The target was a response regulator receiver domain-containing protein from Ekhidna.

Target sequence: MSKEYQYLIIEDDPAFVEILKVIMAKVPEMKLIGISDNTVDAAKRIDMDKPEVLLLDINISGLEGPEVLEISEHKPLTIVISSHPEEVMDNYDVEYVAFIQKPLKNAEQLVNAIHKCINLI

Starting binder sequence: QWLSLDGYTPEERRAELEPRRRAVGNALAFLANWIYQAERRGAPRAELDYLRDVFRRQFAIMLEVRAQLAQ

The two are predicted to dock like this:
């Protein structure tokens, strides 16, 4: 029996969403259950669908990506992906497994972070 | 098309489109490198065809964004 885990993407740029999906095709254990581009929808989806992993772009709407995790009751294993330096996360009371600064250089940056998440499930 | 900017001023259009141009440019560079490395390692034809198709879609988006920025 193959094991499947669920992941959610929070990202508002269609070009980057497509790149994330292309990379994640290399990790067949991970099934995409949704893509959200706003904080209210994202928090609701996290609590409804209870994904094991979250790919979180904190640049969503200029904004408030990490606040999604402060709102949600369920706390998925989170990979933060951002054009900002990691120090911006000091402004939030959230935990994450990995931080990847944009632009991505190669698929291994994300694949390695996903494997860390899988090892923690 | 892929983005509706109806009602935006020229300045608002530019502010919306410049970050998208940058993101698509980064996507094209990322894909170009992935395709190059995949070709060198002799990746399966299906993998190469998939990556090239994604590249073509991103390139079409870049052309559209550039055309809108030139207005």
């Amino acid at each position: 029996m193959s094991k499947e885990y669920q992941y959610l993407i929070i990202e508002d740029d269609p070009a980057f969403v497509e790149i994330l999906k292309v990379i994640m095709a290399k990790v067949p254990e991970m099934k995409l259950i949704g893509i959200s581009d706003n904080t209210v929808d994202a928090a609701k989806r996290i609590d409804m669908d209870k994904p094991e992993v979250l790919l979180l772009d904190i640049n969503i709407s200029g904004l408030e990506g990490p606040e999604v995790l402060e709102i949600s009751e369920h706390k998925p294993l989170t990979i933060v992906i951002s054009s900002h330096p990691e120090e911006v996360m000091d402004n939030y009371d959230v935990e994450y497994v990995a931080f990847i600064q944009k632009p991505l250089k190669n698929a291994e940056q994300l694949v390695n972070a996903i494997h860390k998440c899988i090892n923690l499930i | 098309q892929w983005l509706s900017l109806d009602g935006y001023t020229p300045e608002e259009r530019r502010a919306e489109l410049e970050p998208r141009r940058r993101a698509v440019g980064n996507a094209l560079a990322f894909l170009a490198n992935w395709i190059y490395q995949a070709e060198r390692r002799g990746a399966p034809r299906a993998e190469l065809d998939y990556l090239r198709d994604v590249f073509r879609r991103q390139f079409a988006i870049m052309l559209e964004v550039r055309a809108q920025l030139a207005q």

All structures and binding effects described here were predicted by computation, and none was measured.

## Variant 1: position 31

The first edit was L to Q at position 31, in the binder's first helix, where the leucine rested against target I19. Predicted binding was greatly reduced, and the starting sequence remained the working design. No reliable bound structure emerged, probably because a polar amide was a poor partner for the hydrocarbon side chain of isoleucine.

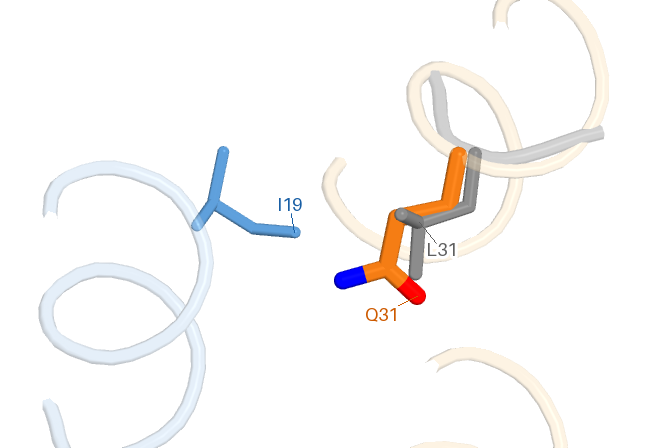
L to Q at position 31, overlaid on the working design near target I19, with the old side chain gray, the new one orange and target residues blue. The close-ups each come from a single predicted structure, whose polar contacts are dashed; a bond that most other predictions lack is treated as absent in the text.

## Variant 2: position 20

R to M at position 20 replaced a first-helix arginine that only grazed target D13 and P14. The edit sharply reduced predicted binding and was dropped. The binder could not be placed with confidence. Such faint contacts did not explain the loss, although a positive charge near acidic target D13 may have mattered.

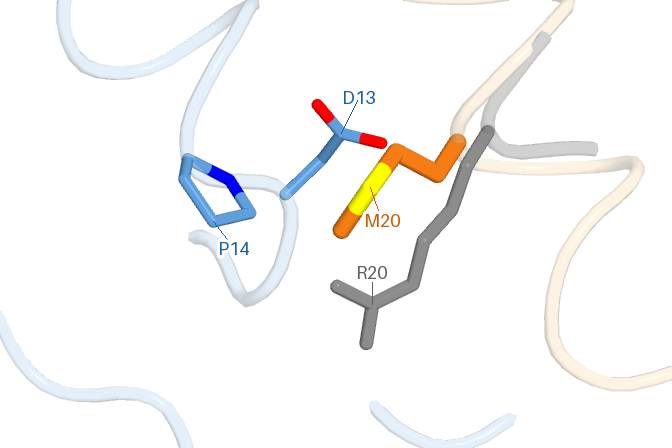
R to M at position 20, overlaid on the working design near target D13 and P14.

## Variant 3: positions 27 and 30

Two first-helix edits came together: A to I at position 27 and F to N at position 30. Binder A27 had touched target I19, while binder F30 lay against target I19, I23 and the stretch from L104 to A107. Predicted binding was greatly reduced, and neither edit was kept. The bound arrangement was uncertain. Crowding at position 27, loss of the broad aromatic surface at position 30, or both could have been responsible.

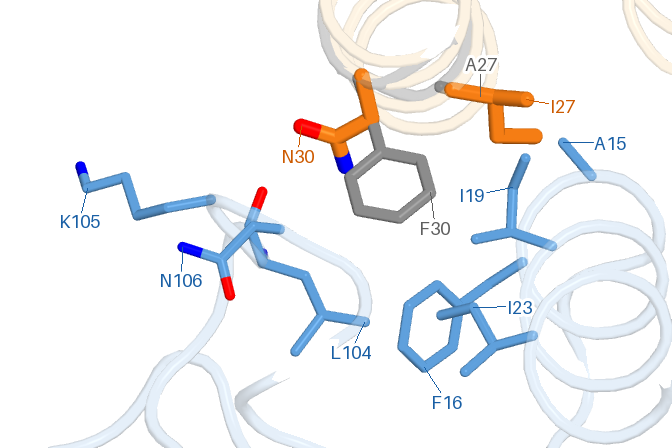
A to I at position 27 and F to N at position 30, overlaid on the working design near target I19, I23 and L104 to N106.

## Variant 4: positions 30 and 50

F to N at position 30 was next paired with Y to W at position 50, where a second-helix tyrosine met target V22. The pair was rejected, with predicted binding much reduced. Again there was no dependable complex. Removal of binder F30 was a plausible cause in both variants, but it was never tested alone.

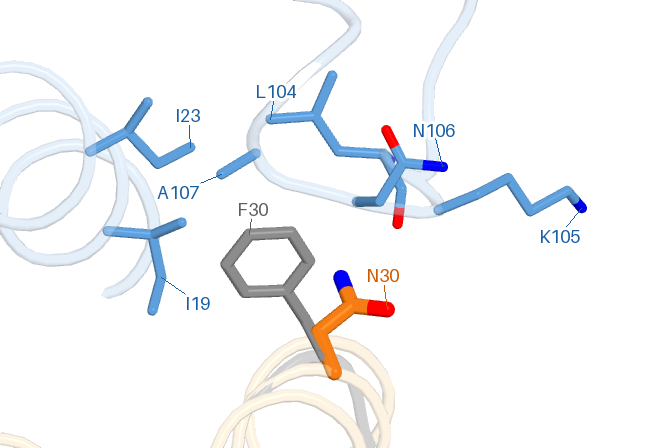
F to N at position 30, overlaid on the working design near target I19, I23 and L104 to A107.

## Variant 5: position 50

Y to W at position 50, beside target V22, was then made alone. It reduced predicted binding, though less severely than the pair, and tyrosine stayed. The binder's placement remained uncertain. The larger ring may have fitted poorly, and the milder loss suggested that removing binder F30 had done additional harm in variant 4.

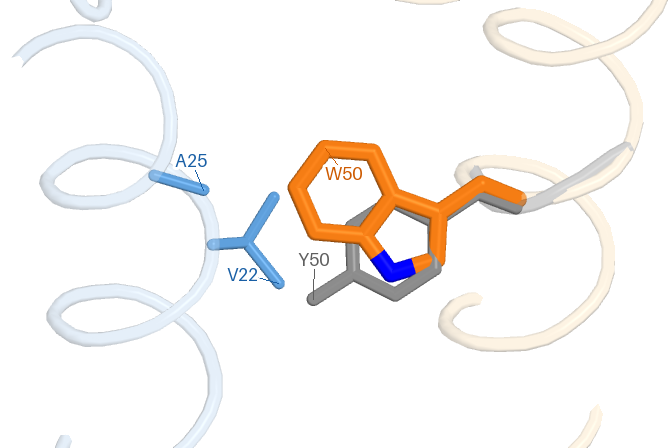
Y to W at position 50, with target V22 and A25.

## Variant 6: positions 3 and 34

This variant combined L to K at position 3 with W to E at position 34. Binder L3, in a loop, had no lasting target contact, whereas W34, in the first helix, lay against target V22, I23, K26 and A107. Predicted binding was greatly improved, and both edits entered the working design.

Binder E34 formed a salt bridge with target K26, while binder K3 found no steady partner. Target E18 lost its packing with binder V54 and its hydrogen bond with binder Q58. A complementary charge may have suited the target's lysine better than a bulky ring, but the effects of the two edits were not separated.

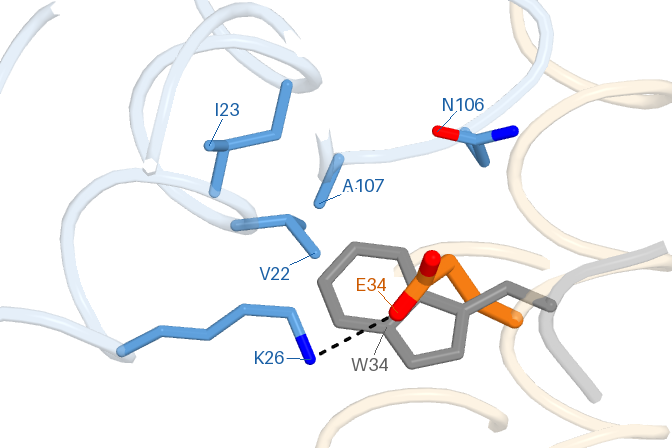
W to E at position 34, with target V22, I23, K26 and A107.

## Variant 7: position 23

A to S at position 23 added a hydroxyl to a first-helix residue that brushed target D13 and A15. This improved predicted binding and was carried forward. The serine formed a hydrogen bond to target D13, probably giving the carboxylate a partner at little cost in space.

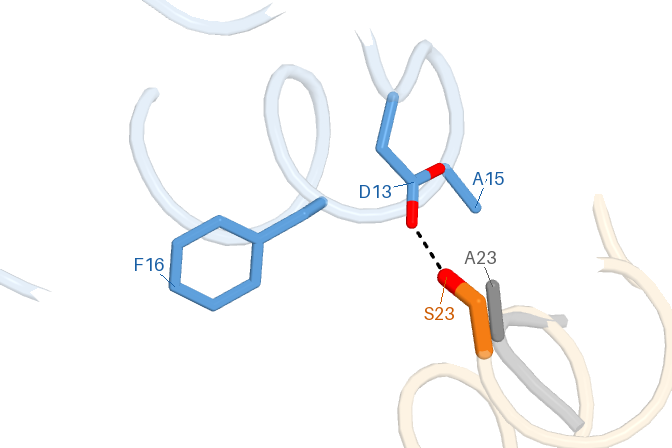
A to S at position 23, with target D13, A15 and F16.

## Variant 8: positions 2 and 51

The edits were W to Y at position 2 and L to M at position 51. The binder's loop tryptophan had covered target P14 and A15, and its second-helix leucine just reached target V22. With predicted binding essentially unchanged, neither was adopted.

Binder Y2 retained the contact with target P14. Binder M51 and L31 now packed against target V22, while binder F30 ceased to, and binder E47 gained a salt bridge to target K26. These gains and losses may have cancelled.

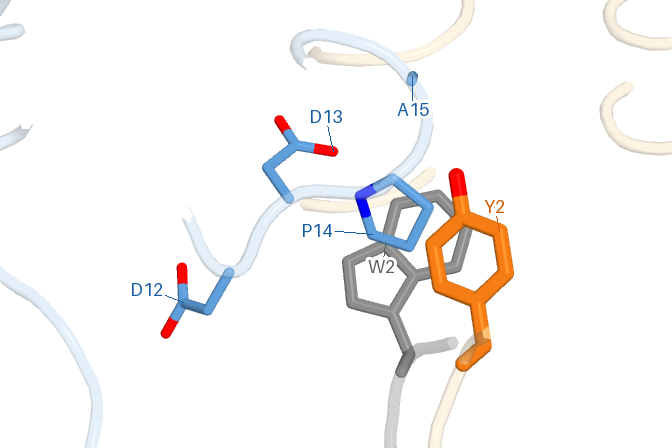
W to Y at position 2, with target D12 to A15.

## Variant 9: position 19

P to R at position 19 replaced a first-helix proline that had no consistent contact with the target. Predicted binding was improved, so arginine joined the working design. It made a salt bridge with target D13, and binder L51 settled against target V22. The new charge pair was a likely reason, although removing proline may also have steadied the helix.

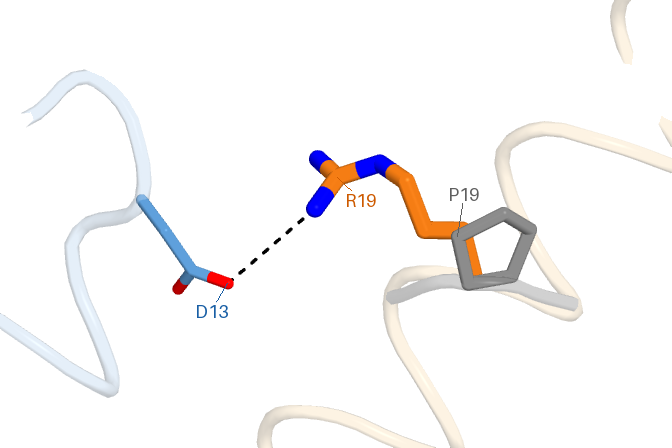
P to R at position 19, with target D13.

## Variant 10: position 58

In the second helix, Q to E at position 58 altered a side chain that leaned on target A15. Glutamine was retained, because the edit greatly reduced predicted binding. No convincing complex was obtained. Since the two residues are nearly the same shape, the likely problem was negative charge, perhaps repelled by nearby target E18.

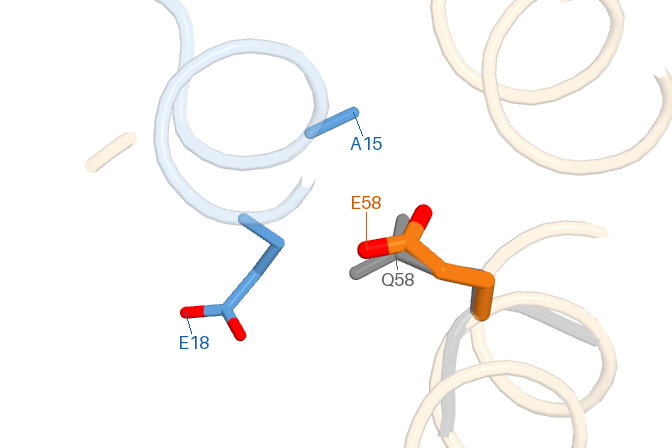
Q to E at position 58, overlaid on the working design near target A15 and E18.

## Variant 11: positions 1 and 2

Q to M at position 1 accompanied W to P at position 2. Binder Q1 had skimmed target P14, and binder W2 now lay across target D13, P14 and A15. Predicted binding was reduced, and both edits were discarded.

The methionine still only skimmed target P14, and the new proline held no stable contact. Binder N33 gained a hydrogen bond to the backbone of target K105. Lost aromatic packing may have outweighed that bond, though neither edit was isolated.

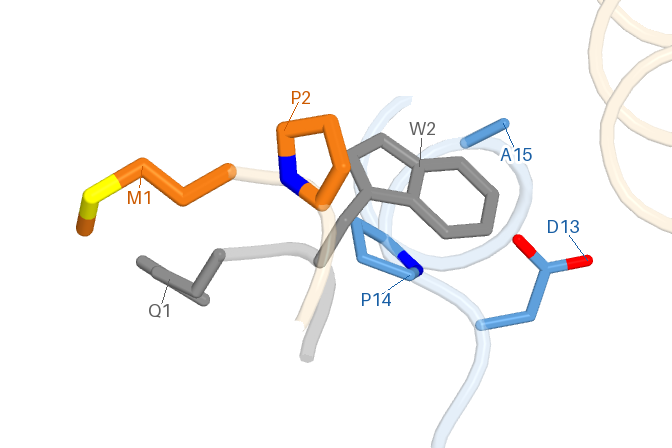
Q to M at position 1 and W to P at position 2, with target D13, P14 and A15.

## Variant 12: position 54

V to R at position 54 changed a second-helix residue that packed against target V22. A large reduction in predicted binding followed, and valine stayed. The variant had no well-defined bound position, suggesting that a long, charged side chain could not fit where a compact, nonpolar one had sat.

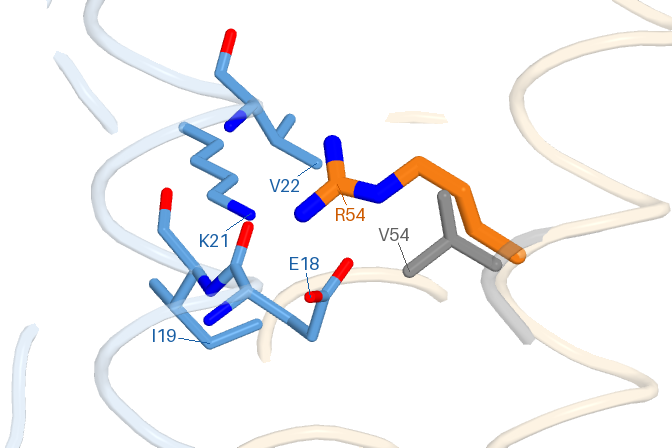
V to R at position 54, overlaid on the working design near target E18, I19, K21 and V22.

## Variant 13: position 24

V to I at position 24 enlarged a first-helix residue in light contact with target A15. It left predicted binding about the same and was not kept. Isoleucine made the same glancing contact, so its extra carbon apparently added little useful packing.

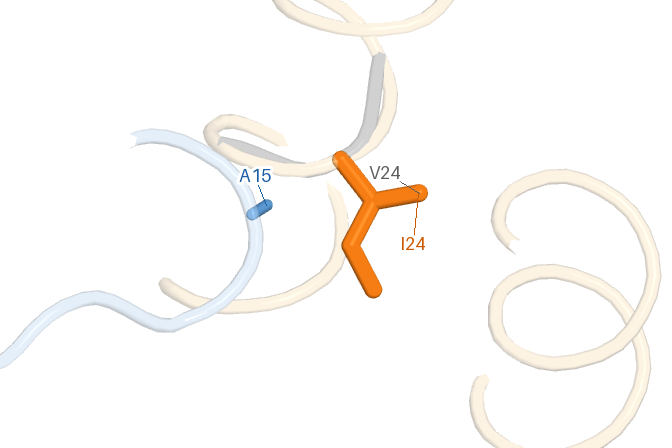
V to I at position 24, with target A15.

## Variant 14: position 33

N to H at position 33 affected a first-helix residue at the fringe of target K105 and N106. Predicted binding was effectively unchanged, and the working design stood. Histidine remained just as peripheral, which probably explained the tolerance. Closer packing of binder Q1 against target P14 brought no evident benefit.

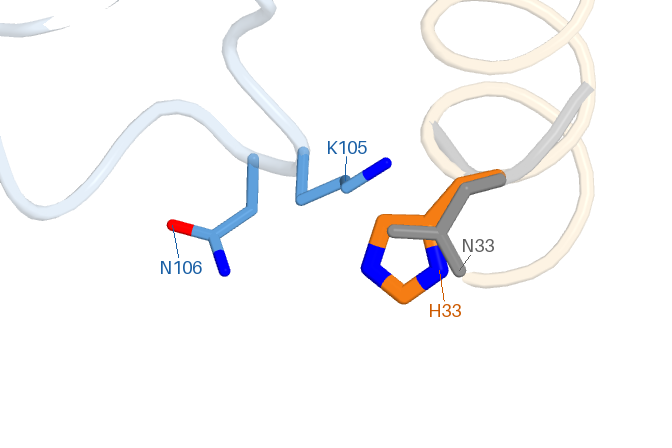
N to H at position 33, with target K105 and N106.

## Variant 15: positions 19 and 54

R to L at position 19 was combined with V to R at position 54. The old residues had supplied a salt bridge to target D13 and packing against target V22, respectively. Together the edits greatly reduced predicted binding and were set aside. No trustworthy complex resulted. Arginine at position 54 had already caused a large loss alone, so the cost of removing the salt bridge could not be judged.

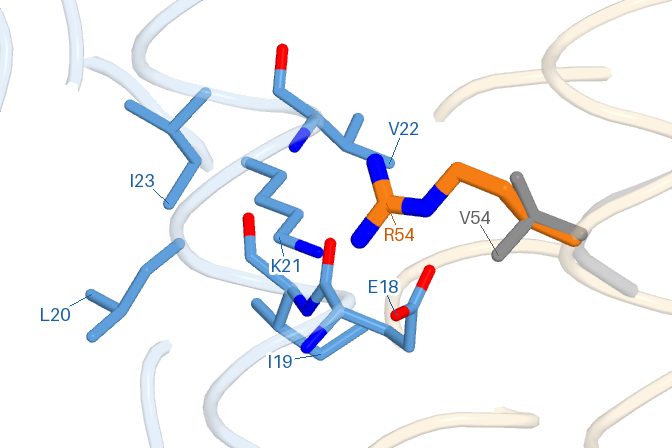
V to R at position 54, overlaid on the working design near target E18 to I23.

## Variant 16: positions 23 and 54

S to R at position 23 came with V to L at position 54. The serine had hydrogen-bonded to target D13, and the valine had touched target V22. Predicted binding was reduced, and neither edit was retained.

Binder R23 formed salt bridges with target D12 and D13, and binder A27, F30 and N33 gained contacts with target A15, L104 and K105, respectively. However, binder L54 packed against target E18 instead of V22, and binder R57 lost its salt bridge to that glutamate. Binder W2 also lost target A15, and binder F30 lost target V22. The larger side chains may have shifted the interface at a net cost, but neither could be blamed alone.

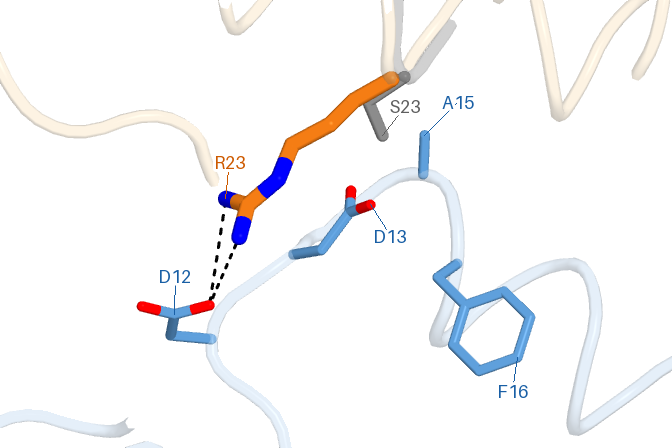
S to R at position 23, with target D12, D13, A15 and F16.

## The resulting design

Variant 9 was the best overall, with predicted binding greatly improved over the start and a confidently modelled interface. It carried L to K at position 3, P to R at position 19, A to S at position 23 and W to E at position 34.

Final binder sequence: QWKSLDGYTPEERRAELERRRRSVGNALAFLANEIYQAERRGAPRAELDYLRDVFRRQFAIMLEVRAQLAQ

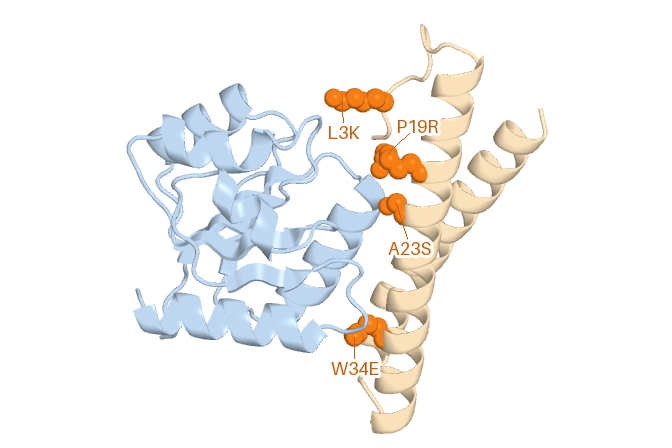
The final complex, with the target pale blue, the binder pale orange and side chains that differ from the start as orange spheres.

The predictions favored a nonpolar center over target I19, V22 and I23, supplied by binder A27, F30, L31, Y50, L51 and V54. Within it, they supported leucine at position 31, compact valine at 54, tyrosine over tryptophan at 50 and, less directly, an aromatic ring at 30. Binder N26 rested on target P103, and an aromatic residue at binder position 2 appeared useful over target P14.

Around that center, the predictions favored complementary polar groups: a positive charge at position 19 and a small hydrogen-bond donor at 23 for target D13, and probably an acid at 34 for target K26 and arginine at 57 for target E18. They argued against polar replacements in the center, negative charge at position 58, removal of binder R20, and added bulk that gained new contacts at the expense of established ones.